# Antibody variants against an Actinomycetes sterol carrier protein

The target is a sterol carrier protein from Actinomycetes: MPFTDTADATHYLASVFQAGFDDPEISPALAKSGLVLRMDVTEPELVMTVDLVNQTIHTGDSDSGAPEANMTLGLTADTANRFWQGKVSVPLAVARGQIKLGGALPKLIALLPSAKPIQQRYVATLAADGRADLIA

The starting antibody Fv, with each chain numbered sequentially: VH: EVQLVQSGAEVKKPGASVKVSCKASGYTFTDYAIHWVRQAPGQGLEWIGGIYPAYDFIIYRRKFQGRVTMTADTSTSTVYMELSSLRSEDTAVYYCARSNDNYVDYWGQGTLVTVSS VL: DVQVTQSPSSLSASVGDRVTITCRSSQSIKFPHITTHLSWYLHKPGKAPQLLIYEESKLASGVPDRFSGSGSGTDFTLTISSLQPEDFATYYCMQYSGYGATFGQGTKVEIK

A model of the two together, with the target as the first chain:
Amino acid sequence: MPFTDTADATHYLASVFQAGFDDPEISPALAKSGLVLRMDVTEPELVMTVDLVNQTIHTGDSDSGAPEANMTLGLTADTANRFWQGKVSVPLAVARGQIKLGGALPKLIALLPSAKPIQQRYVATLAADGRADLIA
Amino acid sequence: EVQLVQSGAEVKKPGASVKVSCKASGYTFTDYAIHWVRQAPGQGLEWIGGIYPAYDFIIYRRKFQGRVTMTADTSTSTVYMELSSLRSEDTAVYYCARSNDNYVDYWGQGTLVTVSS
Amino acid sequence: DVQVTQSPSSLSASVGDRVTITCRSSQSIKFPHITTHLSWYLHKPGKAPQLLIYEESKLASGVPDRFSGSGSGTDFTLTISSLQPEDFATYYCMQYSGYGATFGQGTKVEIK
Repeated sequence: MPFTDTADATHYLASVFQAGFDDPEISPALAKSGLVLRMDVTEPELVMTVDLVNQTIHTGDSDSGAPEANMTLGLTADTANRFWQGKVSVPLAVARGQIKLGGALPKLIALLPSAKPIQQRYVATLAADGRADLIA
Repeated sequence: EVQLVQSGAEVKKPGASVKVSCKASGYTFTDYAIHWVRQAPGQGLEWIGGIYPAYDFIIYRRKFQGRVTMTADTSTSTVYMELSSLRSEDTAVYYCARSNDNYVDYWGQGTLVTVSS
Repeated sequence: DVQVTQSPSSLSASVGDRVTITCRSSQSIKFPHITTHLSWYLHKPGKAPQLLIYEESKLASGVPDRFSGSGSGTDFTLTISSLQPEDFATYYCMQYSGYGATFGQGTKVEIK
């Protein structure tokens, strides 16, 4: 089941990045990536810019204070939700057009080890929040 | 000065394999990818694949999947492309090119591979 | 796969003419803010290709400023403001899709 609305999607899909920033075992690798990610999420619509270097999250179309992205991603909220549950192969999703990528795929793949600890906890977070409807 | 120097021309029979080398110099080899592009006579440029030595990561165009192998030797700053099961339509000039993320900026001189009976 | 279509396939022009070459990408409109990068190359017989324009509009080092690139989304243009005799060549656009690269079919520019 997809998210109810933009606020519901934002709550979960932005929080995974904040969890990485708040985790001293993950945060340094995110900063070293040099990446500023713009994410255009659909169904529901959510636009966010995630600055991995300065570790800030900017949501909505307002660009005031948001840095210029050097990597862009387009995907559905369902694909993002499934990714955080470990159900999406990023190379295959890009090849199949499930994830639209502006930028070099190897740089995106290099981030995946940093995402893994968060993925290992994401389903438990959904369950603890009573969101079995999001569990794939 | 960035340079990509390729191995010399090859003449092969159908069914054989060819291995083309590309030696890079003038930059930190592991900071960039190397792509392979060919041009058959009278045709346009055709991307074959790319290798990212820093990530030990290789992408092949689907058309070549199963016939092409790319490798890199960081100790010699050299990439290799091997194309197997050669056919006459594989006759082309093969180029290596250095990639800076989303474009290629420096090209090797090209290697003519001729496949004939 | 992203497909890239160049237009025209060939053209003849005189020295001093303004020449325009276009590329159209099959990039999905579903994500209108996602751009894949487009670059332009010049290729002369017997020589390696040469980068002219990267990231849609940025001029490569050592390339004369009569060359310019523009466009975004799915439509991109290479312009030569005043064609010179040395500009006889075949021009290619290339779009990088994050999983690979796709060249346009090329535009041969012949000097009258």

All structures and effects described here are computed predictions, not measurements, and real binding may differ.

## Heavy p.Asn102Ser

What does serine do in place of asparagine in CDR-H3? It is expected to reduce affinity, so the starting design remains the template. Heavy Asn102 only grazes target Gly103 and Ala104, yet the serine variant has no reliable modelled placement. Such faint contacts do not explain the loss.

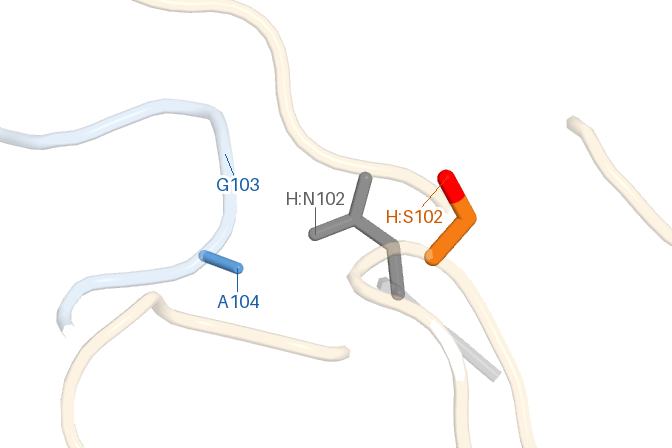
Heavy p.Asn102Ser overlaid on the template, with the old side chain gray, the new one orange, and target Gly103 and Ala104 blue. In every panel, a dashed line is a polar contact in that particular model; a bond that most other predictions lack is treated as absent in the text.

## Heavy p.Tyr55Met

How does methionine compare with tyrosine in CDR-H2? Predicted affinity falls. Heavy Tyr55 rests against target Pro106 and Ala110, whereas the variant's docking is uncertain. A flat ring may cover this helical surface better than a flexible chain.

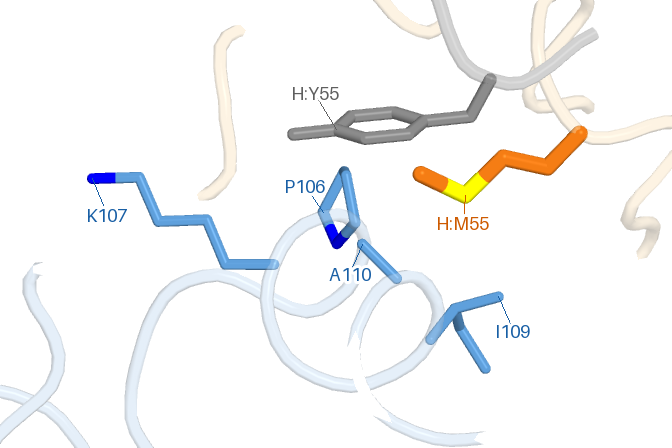
Heavy p.Tyr55Met with target Pro106, Lys107, Ile109 and Ala110.

## Light p.Tyr99Ala

What happens when a CDR-L3 tyrosine becomes alanine? The change is predicted to boost binding, and this variant becomes the template. Light Tyr99 lies against target Ala95 and Leu105, while alanine meets target Val94 instead. Elsewhere, light Lys30 gains a salt bridge to target Glu43, and light Ile34 loses contact with target Asp40. Removing the ring may let the antibody settle differently.

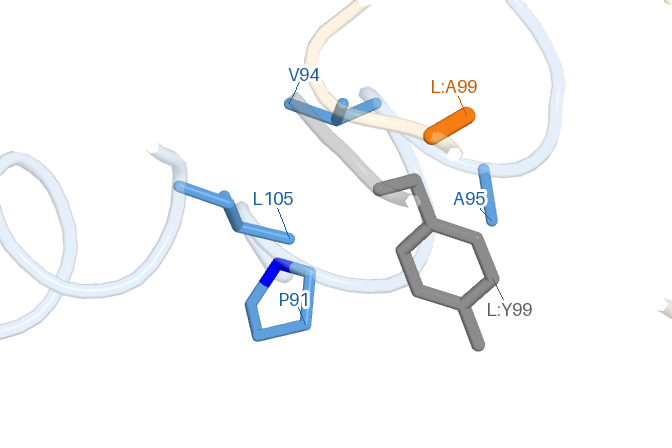
Light p.Tyr99Ala with target Pro91, Val94, Ala95 and Leu105.

## Light p.Ser97Lys

How does lysine fare in place of a CDR-L3 serine? Predicted affinity falls sharply, and the template keeps serine. Light Ser97 just brushes target Leu101, and with lysine no dependable complex emerges. A long, charged side chain may lack room beside this target strand.

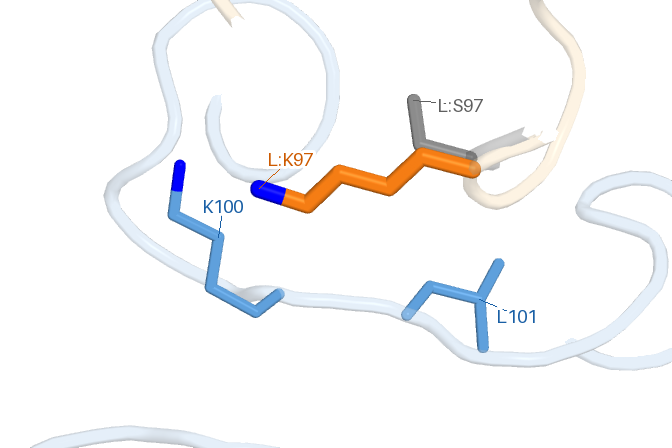
Light p.Ser97Lys overlaid on the template, near target Lys100 and Leu101.

## Heavy p.Asp101Tyr

What follows from exchanging a CDR-H3 aspartate for tyrosine? The change is expected to reduce affinity greatly. Heavy Asp101 touches target Ala104 and forms a salt bridge with target Lys107. The variant cannot be placed with confidence, plausibly because neutral, bulky tyrosine gives up that charge pairing.

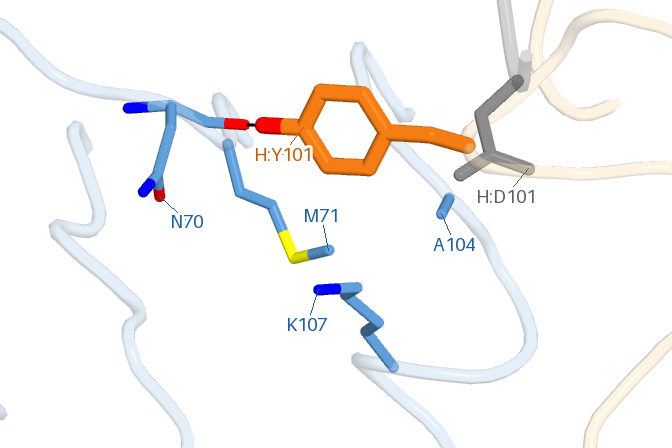
Heavy p.Asp101Tyr with target Asn70, Met71, Ala104 and Lys107.

## Light p.Phe31Lys

What if lysine replaces phenylalanine in CDR-L1? This is predicted to diminish binding severely. Light Phe31 spreads over target strand residues Thr42, Gly74, Leu75 and Lys100, but the variant finds no convincing fit. Lysine removes a broad nonpolar face and would bring like charge close to target Lys100, either of which could hurt.

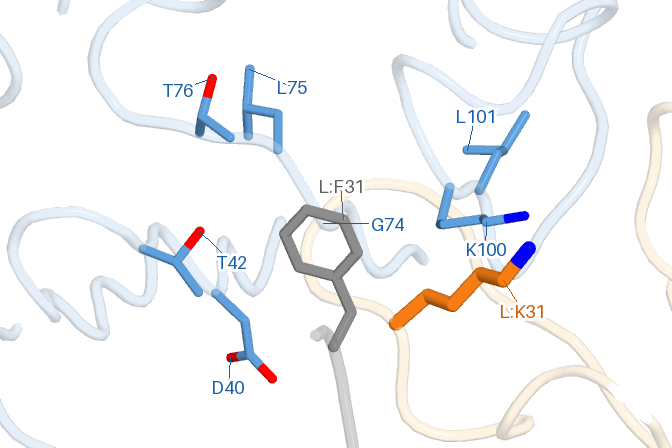
Light p.Phe31Lys overlaid on the template, near target Thr42, Gly74, Leu75 and Lys100.

## Heavy p.Asp101Lys

How does the CDR-H3 aspartate position respond to lysine? Predicted affinity falls steeply. Heavy Asp101 pairs with target Lys107, which another lysine would probably repel, and the variant's placement is unresolved. Together with the tyrosine result, this suggests that the negative charge matters.

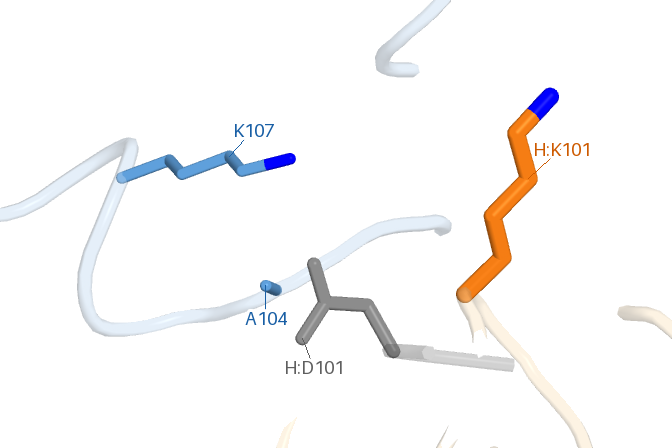
Heavy p.Asp101Lys overlaid on the template, near target Ala104 and Lys107.

## Light p.Phe31Ile

What does isoleucine do in place of the CDR-L1 phenylalanine? It is expected to reduce affinity by a wide margin. No trustworthy arrangement replaces the ring's contacts with target Thr42, Gly74, Leu75 and Lys100. Hydrophobicity alone seems insufficient, perhaps because a shorter, branched side chain cannot span the same patch.

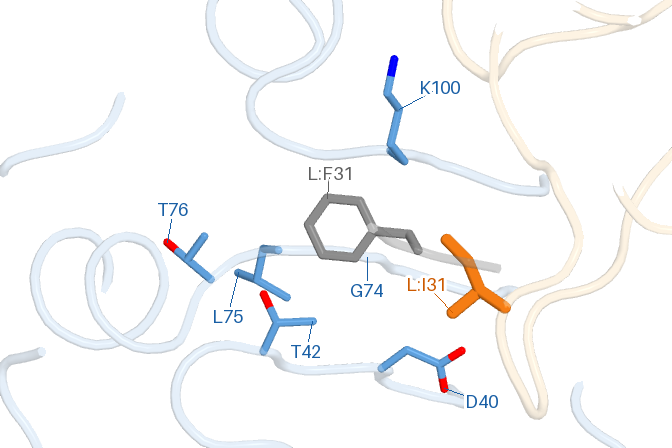
Light p.Phe31Ile overlaid on the template, near target Thr42, Gly74, Leu75 and Lys100.

## Light p.Thr35Ile

How does isoleucine compare with threonine in CDR-L1? Predicted affinity rises sharply, and the change joins light Ala99 in the template. Light Thr35 makes a backbone hydrogen bond to target Thr72. Isoleucine keeps that bond and adds packing against target Asn70, Met71, Thr72 and Gly102. Both side chains branch near the backbone, so isoleucine probably supplies extra nonpolar surface while preserving the local geometry.

Farther away, heavy Tyr55 reaches target Ile109, heavy Phe57 trades target Ile109 for Ala95, and light Lys30 loses its salt bridge to target Glu43.

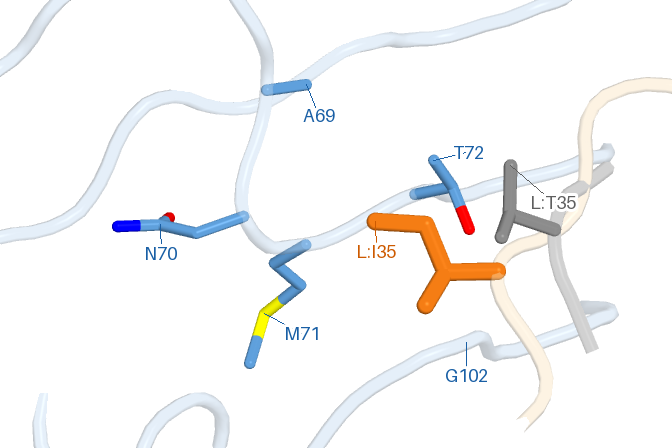
Light p.Thr35Ile with target Asn70, Met71, Thr72 and Gly102.

## Light p.Gly100Leu

What happens when a CDR-L3 glycine becomes leucine? The change is expected to enhance affinity greatly and is carried into the template. Light Gly100 has no consistent contact with the target, while leucine reaches target Val94, an apt nonpolar partner on a helix.

CDR-H2 contacts shift too: heavy Tyr52 gains target Ile109, heavy Tyr55 gains target Ala110, and heavy Phe57 exchanges target Ala95 and Leu105 for Val90. Light Ile35 lets go of target Met71. The benefit may therefore reflect wider repacking as well as the new contact.

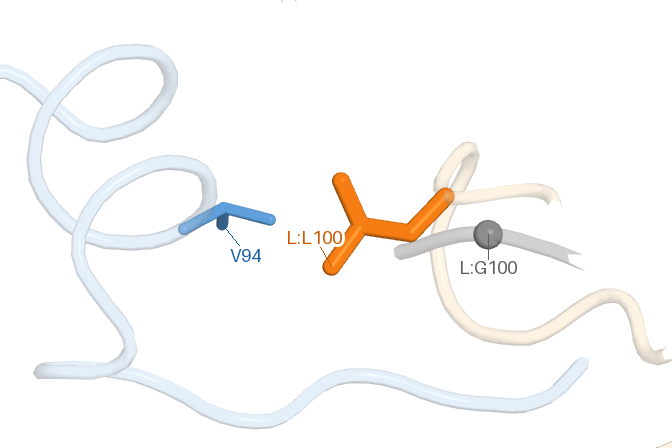
Light p.Gly100Leu with target Val94.

## Heavy p.Phe57Ala

What if alanine replaces phenylalanine in CDR-H2? It is predicted to diminish binding greatly. Heavy Phe57 nestles among target Val90, Pro91, Ile109 and Leu112, whereas alanine merely skims Pro91 and Ile109. Heavy Tyr52 and Tyr55 also lose target Ile109 and Ala110, respectively. New contacts, including those of heavy Ile59 and light Ala99 with target Leu105, apparently cannot make up for the uncovered hydrophobic patch.

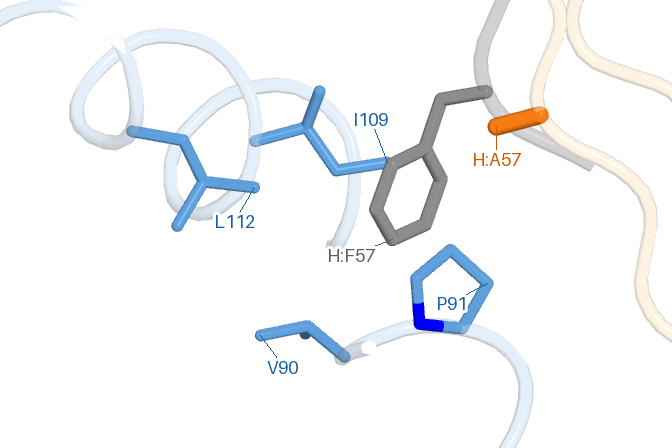
Heavy p.Phe57Ala with target Val90, Pro91, Ile109 and Leu112.

## Light p.Phe31Arg

How does arginine fare in place of the CDR-L1 phenylalanine? Predicted affinity falls far below the template's. Light Phe31 now covers target Asp40 as well as Thr42, Gly74, Leu75 and Lys100. Arginine could in principle pair with that aspartate, but the variant has no clear binding mode. The lysine, isoleucine and arginine results all suggest a preference for an uncharged aromatic ring.

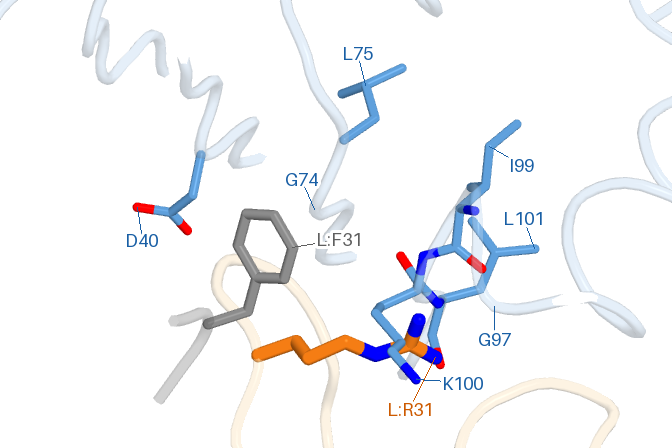
Light p.Phe31Arg overlaid on the template, near target Asp40, Gly74, Leu75 and Lys100.

## Light p.Ser97Ala

What follows from exchanging the CDR-L3 serine for alanine? Predicted affinity is about the same, and the template stands. Light Ser97 now hydrogen-bonds to the backbone of target Leu101, a residue that alanine scarcely touches. The bond seems dispensable, and the contrast with lysine suggests that small size matters more.

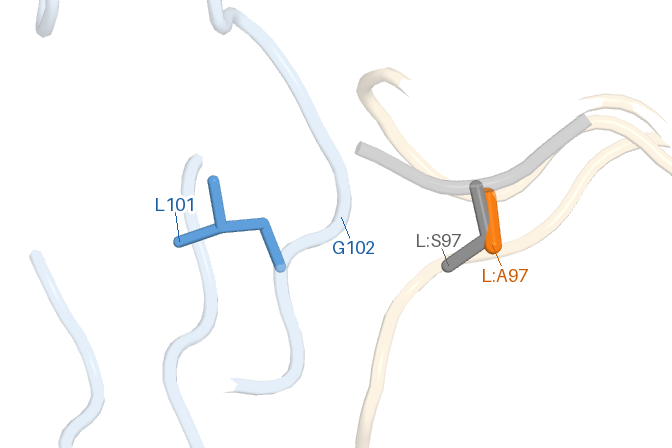
Light p.Ser97Ala with target Leu101 and Gly102.

## Light p.Ala99Gly

What does glycine do in place of alanine in CDR-L3? It is expected to leave affinity roughly unchanged, so alanine stays. Either residue makes only glancing contact with target Leu105. The earlier gain at this position thus probably owes more to removing tyrosine than to alanine's methyl group.

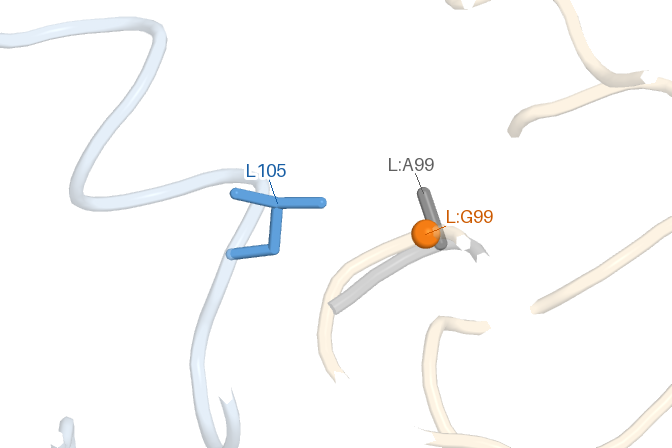
Light p.Ala99Gly with target Leu105.

## Heavy p.Phe57Ile

How does isoleucine compare with the CDR-H2 phenylalanine? It is predicted to diminish binding, and the template is retained. Isoleucine keeps the contact with target Pro91 but loses Val90, Ile109 and Leu112. Heavy Tyr52, Tyr55 and Ile59 also part from target Ile109, Ala110 and Val94, respectively, while light Ile35 regains target Met71. The penalty is smaller than with alanine, consistent with partial coverage of the nonpolar patch.

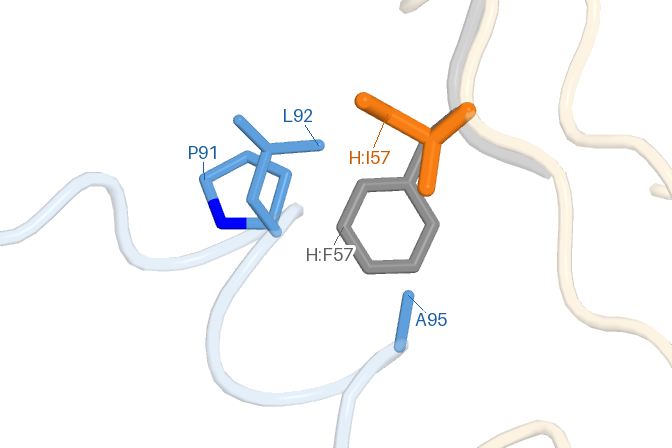
Heavy p.Phe57Ile, with the template overlaid on the variant, near target Pro91, Leu92 and Ala95.

## Light p.Thr35Ile/p.Tyr99Ala/p.Gly100Leu

The best-ranked design combines these changes, and its predicted affinity is far above that of the start. Its interface is modelled with confidence.

Its sequence: VH: EVQLVQSGAEVKKPGASVKVSCKASGYTFTDYAIHWVRQAPGQGLEWIGGIYPAYDFIIYRRKFQGRVTMTADTSTSTVYMELSSLRSEDTAVYYCARSNDNYVDYWGQGTLVTVSS VL: DVQVTQSPSSLSASVGDRVTITCRSSQSIKFPHIITHLSWYLHKPGKAPQLLIYEESKLASGVPDRFSGSGSGTDFTLTISSLQPEDFATYYCMQYSGALATFGQGTKVEIK

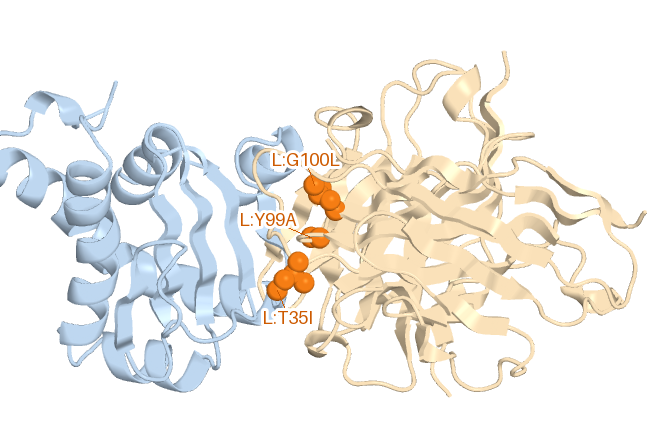
The whole complex, with the target pale blue, the antibody pale orange and the side chains of light p.Thr35Ile/p.Tyr99Ala/p.Gly100Leu as orange spheres.

## What this target wants from a binder

The predictions favor an aromatic anchor on each of two target surfaces. On the strands, light Phe31 lies across target Gly74, Leu75 and Lys100, supported by light Ile34 and by a branched, nonpolar light Ile35 that keeps its backbone bond to target Thr72. On the helices, heavy Phe57 covers target Val90, Pro91, Ile109 and Leu112, alongside heavy Tyr52 and Tyr55, while light Leu100 adds hydrophobic contact with target Val94.

They also favor aspartate at heavy 101, although its salt bridge to target Lys107, seen in earlier templates, is not among the best design's main contacts. Small residues suit light 97 and 99, on either side of the backbone hydrogen bond between light Gly98 and target Leu101.

The changes predicted to cost affinity are removing the rings at light 31, heavy 55 or heavy 57, placing tyrosine or lysine at heavy 101, shortening heavy Asn102 to serine, and crowding CDR-L3 with lysine at light 97 or tyrosine at light 99.